Q: The target is ribosome-binding factor A from an unclassified Planctomycetota bacterium.

Target sequence: MRVSRLLKQAISSVLQSELSDPRMGFVTVVKVEPASDLKSAKVYVSVLGEEPVSNLTMRALTHAAGFVRRSVGRLVTLKNVPTLEFVRDDSVKRSVRISRIIADAVEQEQSPQEPEDP

Starting binder: MSEKEKQKKLEEFLKKYIKAKVKSIVKLRKLLKEGKTSEELYEYYKKEKEKLKKEVKKAKKEVGPINEEAKLMLETIEHLDNQIKILLKKLAKQ

In silico complex, binder last:
């Protein structure tokens, strides 16, 4: 459906450009399912990281849903942008290996203190 | 070299690229938060992206059909690349 693709592209752009929190930067939009009345849409997201951080990320996305909706409204030419509900998608959770690779890399880069104290 | 060994080598190659791109994103966000700009990083990123494309094409010819894990890794890399592109554009604009 064209509305789903429009919303997916716009939401993905907003999450990548408007929300600069490092934890939210590893959010991937998997699909967008607008309701038949277009008043609401479910946004299925994959959060690439370890579960404690991923839970905080989902809560942050939920709290930012209004901001994301307004930002999407500036990018698309829909009469009414649906309200957004972020839902965690299990498909990327099945790749625990990828999530661990990402979490390890984030931890290594965010720990500027080297183990210098012998 | 067996097909399993080729798939494993492809996965290890993609793993290194995921790590490198994640580290780049963390660094770029720090630079953006510090208000810094740099057009030179954009050109570096373009060269690294082109290098990855060539290496993936070569590996696909040697491996044939790639497994599901490698497909997920490639999709992850694409999303990380999109984020890097956006961060680099912000750094270039001031």
């Amino acid at each position: 459906m064209r509305v789903s693709r429009l919303l997916k592209q716009a939401i993905s752009s907003v999450l990548q450009s408007e929300l600069s929190d490092p934890r939210m930067g590893f959010v991937t939009v998997v699909k967008v399912e607008p309701a038949s009345d277009l008043k609401s849409a479910k946004v299925y997201v994959s959060v690439l990281g370890e579960e404690p951080v991923s839970n905080l990320t989902m809560r942050a996305l939920t709290h930012a849903a209004g901001f994301v909706r307004r930002s999407v409204g500036r990018l698309v030419t829909l009469k009414n942008v649906p309200t957004l509900e972020f839902v965690r998608d299990d498909s990327v959770k099945r790749s625990v290996r990828i999530s661990r690779i990402i979490a390890d890399a984030v931890e290594q880069e965010q720990s500027p203190q080297e183990p210098e104290d012998p | 070299m067996s097909e399993k060994e080729k798939q494993k080598k492809l996965e290890e190659f993609l793993k290194k690229y995921i790590k490198a791109k994640v580290k780049s994103i963390v660094k770029l966000r720090k630079l953006l938060k510090e208000g810094k700009t740099s057009e030179e990083l954009y050109e570096y990123y373009k060269k690294e992206k082109e290098k990855l494309k060539k290496e993936v094409k070569k590996a696909k010819k040697e491996v044939g059909p790639i497994n599901e894990e490698a497909k997920l890794m490639l999709e992850t890399i694409e999303h990380l690349d999109n984020q890097i592109k956006i961060l680099l554009k912000k750094l270039a604009k001031q």

A: Every structure and binding outcome here is a prediction from a modelled interface, not a measurement.

Q: The first round changes the binder by p.Ile18Val + p.Val22Gln + p.Lys90Ala. Is predicted binding stronger or weaker?

A: Much weaker, so the starting design remains the baseline. In its helix 1, Ile18 rests on target Ile101, and Val22 nestles among target Phe26, Ile102, Ala105 and Val106. Lys90, in helix 3, hydrogen-bonds to the backbone of target Ser17. The variant has no reliable placement. Polar glutamine in a greasy pocket is a plausible cause, but the swaps cannot be separated.

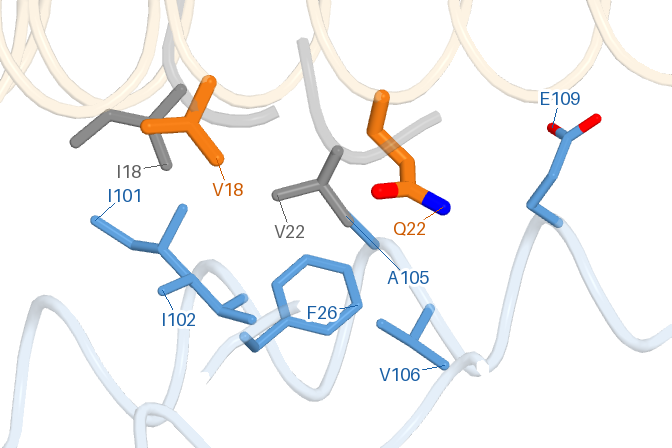
The p.Val22Gln + p.Ile18Val swaps, laid onto the earlier pose near target Phe26, Ile101 and Ile102, with old side chains gray, new ones orange and target residues blue. Dashes in these pictures mark polar contacts in a single prediction; a bond that most other predictions lack is treated as absent in the text.

Q: Is p.Gln83Ile expected to enhance or reduce affinity?

A: It is expected to enhance it, and becomes the baseline. Gln83, in helix 3, only grazes target Gln16 and Phe26, whereas isoleucine packs against both. Its branched hydrocarbon probably suits the aromatic ring better than an amide does. Elsewhere, binder Arg29 meets target Phe26, and binder Glu68 and Leu72 engage target Lys93.

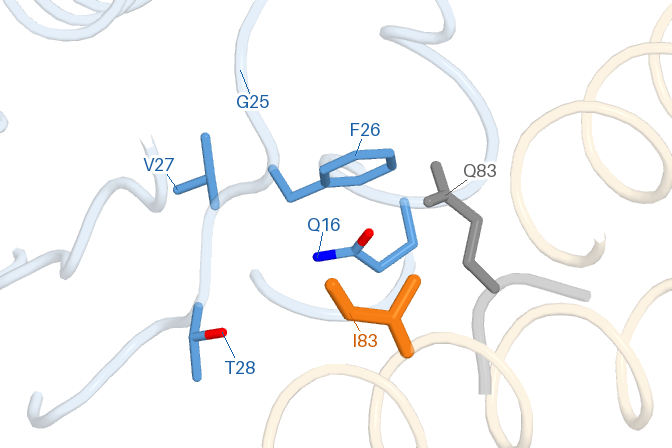
The p.Gln83Ile swap beside target Gln16, Phe26 and Thr28.

Q: Is p.Val26Ala + p.Ile83Asn + p.Leu87Arg a predicted improvement or a regression?

A: A large regression, with no dependable pose. In the baseline, Val26 in helix 1 touches target Glu109, while Ile83 and Leu87 in helix 3 lean on target Gln16, Ile83 also covering target Phe26. All these nonpolar side chains become smaller or polar, which plausibly strips away too much packing.

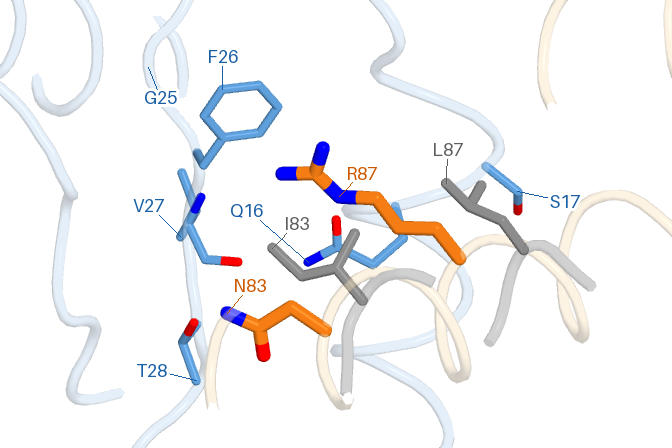
The p.Ile83Asn + p.Leu87Arg swaps, laid onto the earlier pose near target Gln16 and Phe26.

Q: Should p.Lys15Arg + p.Ile25Asn + p.Met73Ala bind worse than the baseline?

A: Yes, it is predicted to bind far worse. Lys15 and Ile25 in helix 1 normally lie against target Ile101 and Phe26 respectively, and Met73 in helix 3 against target Ile98. The variant finds no convincing position, perhaps because asparagine and alanine cover hydrophobic surfaces poorly.

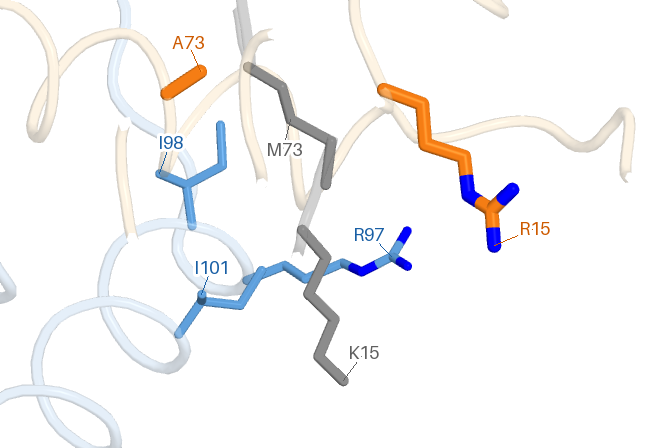
The p.Met73Ala + p.Lys15Arg swaps, laid onto the earlier pose near target Ile98 and Ile101.

Q: Does p.Lys15Arg alone hurt predicted binding?

A: No, it is essentially neutral, and the baseline stays. Arginine keeps the positive charge and lies on target Ile101 as lysine does. That points to the swaps at 25 and 73, singly or together, as the likelier trouble in the previous round.

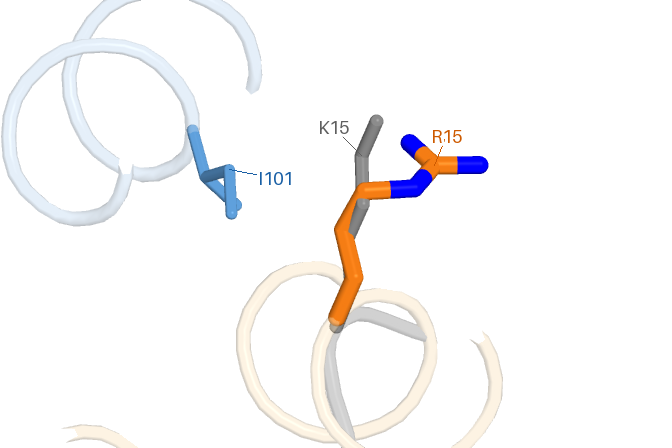
The p.Lys15Arg swap beside target Ile101.

Q: Is p.Ile83Thr bad news for binding?

A: Yes, predicted binding suffers. Threonine still meets target Gln16 but loses target Phe26, and added hydrogen bonds from binder Lys90 to target Ser13 and Ser17 do not compensate. Both glutamine and threonine trail isoleucine here, suggesting that nonpolar contact with the ring matters.

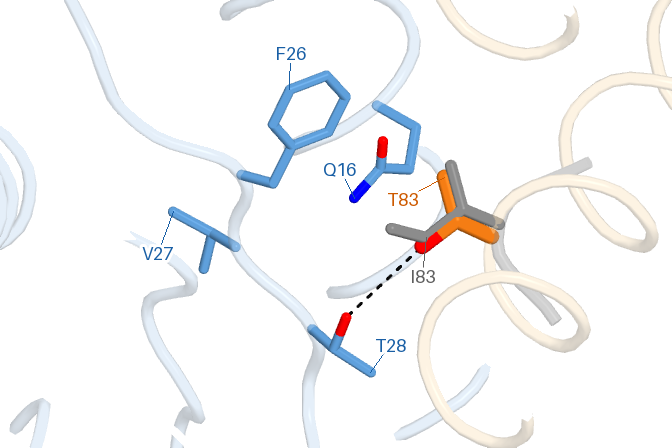
The p.Ile83Thr swap near target Gln16 and Phe26.

Q: Does p.Lys23Glu make modelled binding stronger or weaker?

A: Neither; it is about equal, so the baseline stands. Lys23 in helix 1 hydrogen-bonds to target Gln108 and touches target Glu109. Glutamate keeps the touch but loses the bond and brings like charges together. Apparently this site is forgiving, perhaps because water screens the charges.

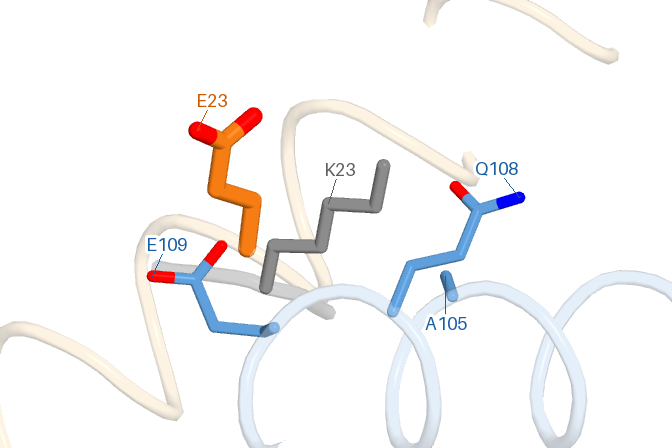
The p.Lys23Glu swap beside target Gln108 and Glu109.

Q: Would p.Glu11Arg be expected to raise or lower affinity?

A: It is expected to do neither, and is not carried forward. Glu11, early in helix 1, loses its salt bridge to target Arg97, leaving two arginines close together. However, binder Glu69 gives up its hydrogen bond to target Ser95 and pairs with that target arginine, which may offset the loss.

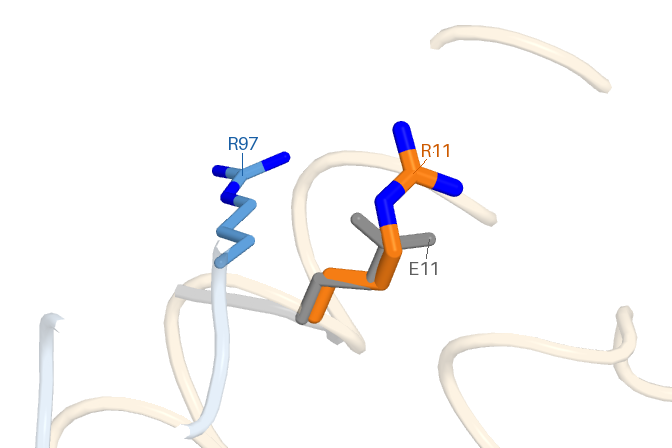
The p.Glu11Arg swap beside target Arg97.

Q: Does p.Lys15Arg + p.Leu72Gln + p.Leu87Tyr improve on the baseline or regress?

A: It is a predicted regression. Arg15 still rests on target Ile101. In helix 3, Gln72 keeps leucine's contact with target Lys93 and adds target Arg94 and a hydrogen bond to the target's Ser95 backbone. Tyr87 adds hydrogen bonding to the existing contact with target Gln16. Meanwhile, binder Arg29 loses its bond to that glutamine, and binder Glu68 its salt bridge to target Lys93. The new polar contacts may merely displace old ones.

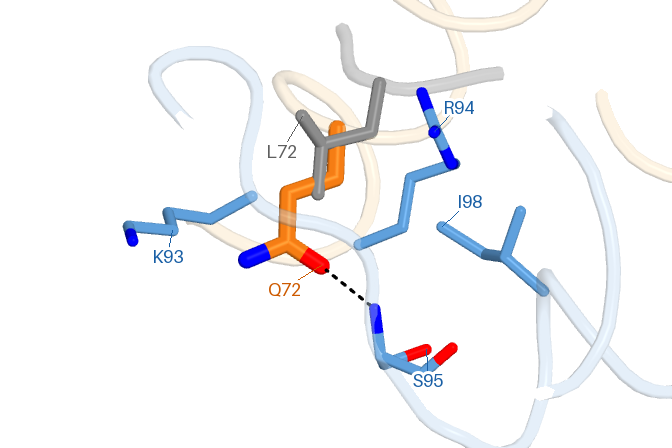
The p.Leu72Gln swap near target Lys93, Arg94 and Ser95.

Q: Should we expect p.Lys19Arg + p.Lys30Arg + p.His79Lys to bind worse?

A: No, it should bind better by prediction, and all three swaps enter the baseline. In helix 1, Arg19 keeps the contact with target Ala105 and adds a hydrogen bond to target Gln108. Arg30 forms a salt bridge with target Glu109, where lysine has no steady partner. In helix 3, His79 packs and hydrogen-bonds with target Thr28; lysine stretches across target Thr28, Ser46 and Leu48, bonding to the serine instead. Longer reach plausibly helps, though this round cannot apportion the credit.

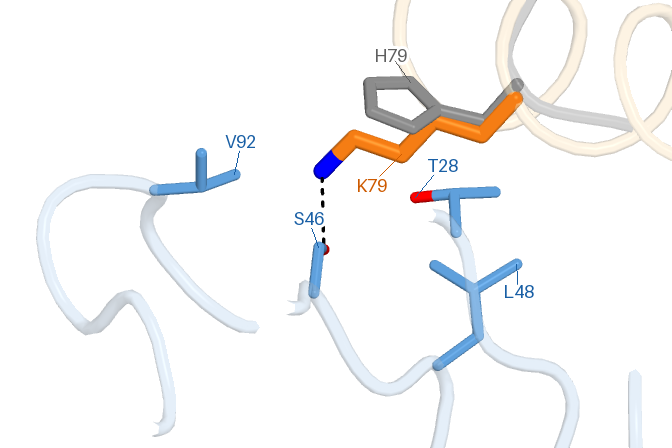
The p.His79Lys swap beside target Thr28, Ser46 and Leu48.

Q: Does p.Ile18Val + p.Ile25Val + p.Thr76Arg harm binding in the model?

A: Yes, severely, and no trustworthy pose emerges. Ile18 and Ile25 in helix 1 cover target Ile101 and Phe26 respectively, and Thr76 in helix 3 sits against target Ile98. The valines may leave gaps, while arginine may force bulk and charge against a nonpolar surface. Any of these could contribute.

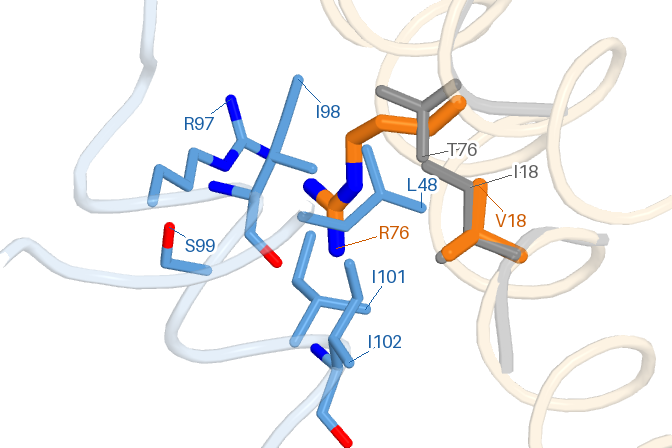
The p.Thr76Arg + p.Ile18Val swaps, laid onto the earlier pose near target Ile98 and Ile101.

Q: Is p.Ile86Thr bad news?

A: Yes, binding is predicted to fall. Ile86 in helix 3 packs against target Ser12 and Gln16, while threonine touches target Ser13 and Gln16. Although these neighbours are polar, the hydroxyl gains no hydrogen bond, so isoleucine's larger nonpolar surface may simply fit better.

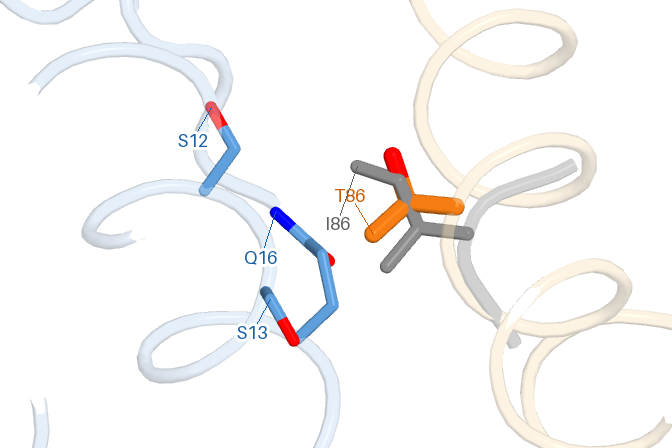
The p.Ile86Thr swap beside target Ser12, Ser13 and Gln16.

Q: Stronger or weaker predicted binding for p.Lys27Tyr + p.Lys33His + p.Leu72Gln?

A: Weaker. In helix 1, Tyr27 drops lysine's contact with target Glu109, and His33 only brushes target Ser20, as lysine does. Gln72 exchanges packing on target Lys93 for hydrogen bonds to the target backbone at Lys93 and Ser95. Binder Leu80 also leaves target Phe26. Lost packing may outweigh the new bonds, but no single swap is isolated.

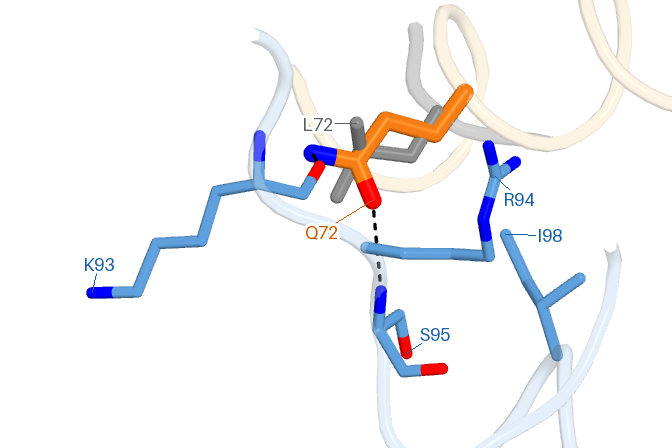
The p.Leu72Gln swap near target Lys93 and Ser95.

Q: Is p.Lys27Arg + p.Leu72Ala + p.Lys90Ile expected to enhance or reduce affinity?

A: Neither is expected, so the baseline holds. Arg27 adds a salt bridge to the contact with target Glu109. Ala72 loses target Lys93, and Ile90 gives up the hydrogen bond to target Ser17, barely reaching it. Binder Leu32 now meets that serine, and binder Lys79 trades its bond to target Ser46 for contact with target Val92. Gains and losses may cancel.

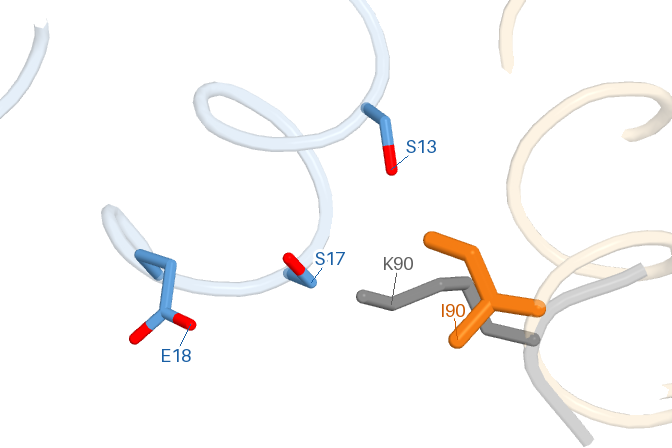
The p.Lys90Ile swap near target Ser13, Ser17 and Glu18.

Q: In the predictions, is p.Lys23Tyr + p.Lys79Gln + p.Leu80Gln a step forward or back?

A: A long step back. Tyr23 extends beyond target Glu109 to target Ala105, Gln108 and Pro115, and Gln79 hydrogen-bonds to target Thr28, Ser46 and Arg94. But Leu80 in helix 3 packs on target Phe26 and Leu48, whereas Gln80 scarcely touches the latter, and binder Ile83 loses the ring too. Uncovering that hydrophobic patch is a likely, though unisolated, cause.

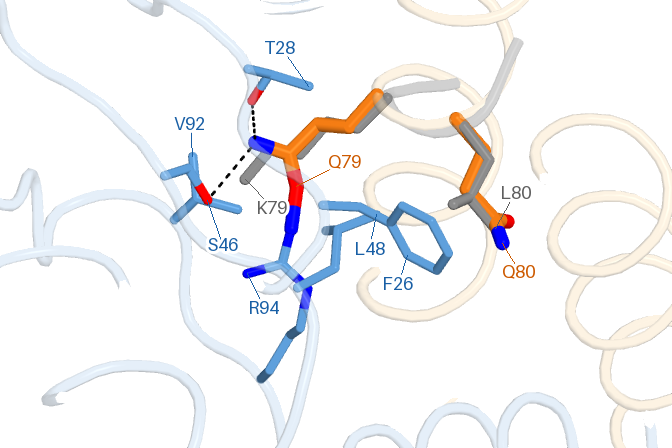
The p.Lys79Gln + p.Leu80Gln swaps near target Phe26, Thr28, Ser46 and Leu48.

Q: Should p.Ile86Lys bind worse than the baseline?

A: Yes, worse is the prediction. Lysine touches target Ser12 and Gln16 just as isoleucine does, so the contacts do not explain the drop. Since threonine also fares worse, the position seems to prefer a nonpolar side chain.

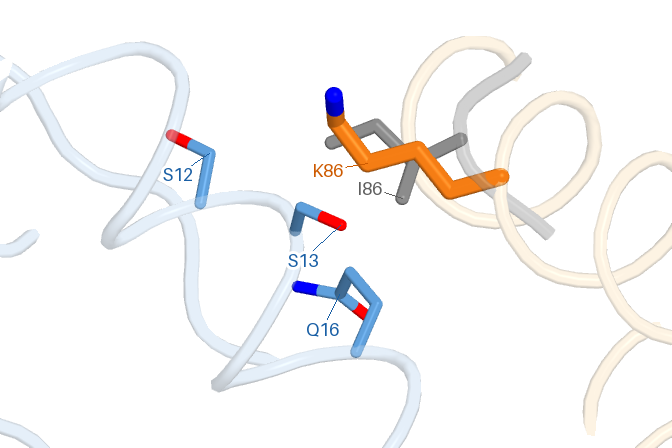
The p.Ile86Lys swap beside target Ser12, Ser13 and Gln16.

Q: Does p.Lys79Leu hurt?

A: Yes, modelled binding declines. Leucine retains target Thr28 but loses target Leu48 and Ser46, hydrogen bond included. Lysine's long chain and polar tip appear to span this strand surface better, so extra hydrophobicity does not help everywhere.

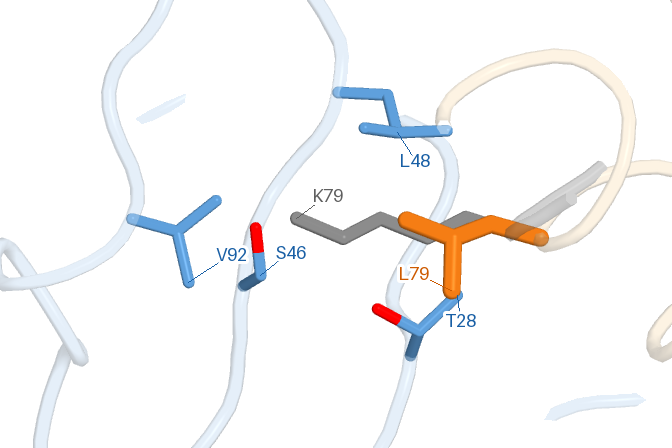
The p.Lys79Leu swap near target Thr28, Ser46 and Leu48.

Q: Is p.Val22Thr + p.Arg29Pro + p.Leu80Glu bad news for binding?

A: Yes, predicted binding falls sharply, and the placement becomes unreliable. All three original residues touch target Phe26, and Arg29 also hydrogen-bonds to target Gln16. Threonine brings a hydroxyl to the greasy pocket, proline may distort helix 1, and glutamate puts charge by target Leu48. Their separate effects are unknown.

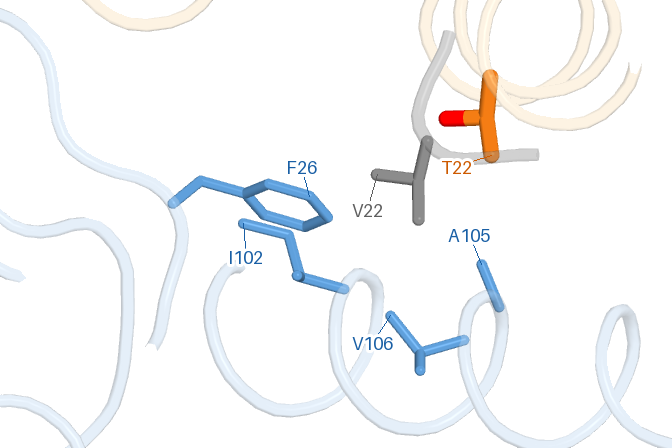
The p.Val22Thr swap, laid onto the earlier pose near target Phe26, Ile102, Ala105 and Val106.

Q: Is binding predicted to be stronger or weaker with p.Lys27Met + p.Arg29Tyr + p.Glu68Ser?

A: Much weaker. Met27 loses target Glu109, and position 68 in helix 3 has no steady partner before or after. Tyr29 stays on target Phe26 but exchanges the hydrogen bond to target Gln16 for bonds to target Thr28 and the Val27 backbone. The binder shifts, taking its Val22 and Ile25 off target Phe26 even as its Val26 moves onto the ring. That disturbed packing may explain the loss.

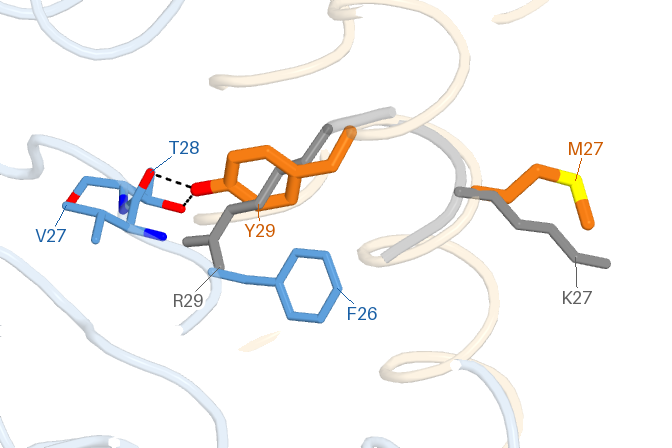
The p.Arg29Tyr + p.Lys27Met swaps, with the old binder laid onto the new pose near target Phe26, Val27 and Thr28.

Q: Which design is best overall?

A: The one carrying p.Lys19Arg + p.Lys30Arg + p.His79Lys + p.Gln83Ile. It has a confidently modelled interface and is predicted to bind far better than the start.

Its sequence: MSEKEKQKKLEEFLKKYIRAKVKSIVKLRRLLKEGKTSEELYEYYKKEKEKLKKEVKKAKKEVGPINEEAKLMLETIEKLDNIIKILLKKLAKQ

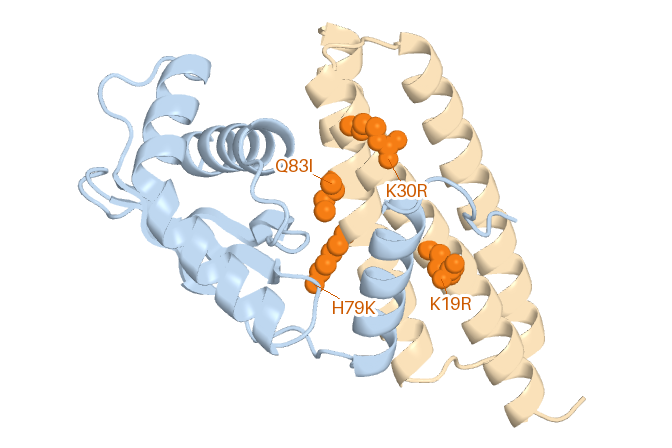
The whole final complex, with the target pale blue, the binder pale orange and side chains that differ from the start as orange spheres.

Q: What does this target want from a binder?

A: The predictions favor nonpolar cover for target Phe26, supplied by binder Val22, Ile25, Leu80 and Ile83, and for target Ile98, Ile101 and Ile102, supplied by binder Ile18, Val22, Met73 and Thr76. Single swaps support isoleucine at binder positions 83 and 86 and lysine at 79. The evidence for the rest of this core comes from combined swaps.

Around the core, they favor long polar side chains, with binder Arg19 reaching target Gln108, Arg29 reaching target Gln16 and Arg30 reaching target Glu109, although none is tested alone. Binder positions 11 and 23 tolerate charge reversal, and 15 accepts lysine or arginine.

The predictions argue against shrinking the core's side chains, making them more polar, or giving up packing on target Phe26 in exchange for extra hydrogen bonds.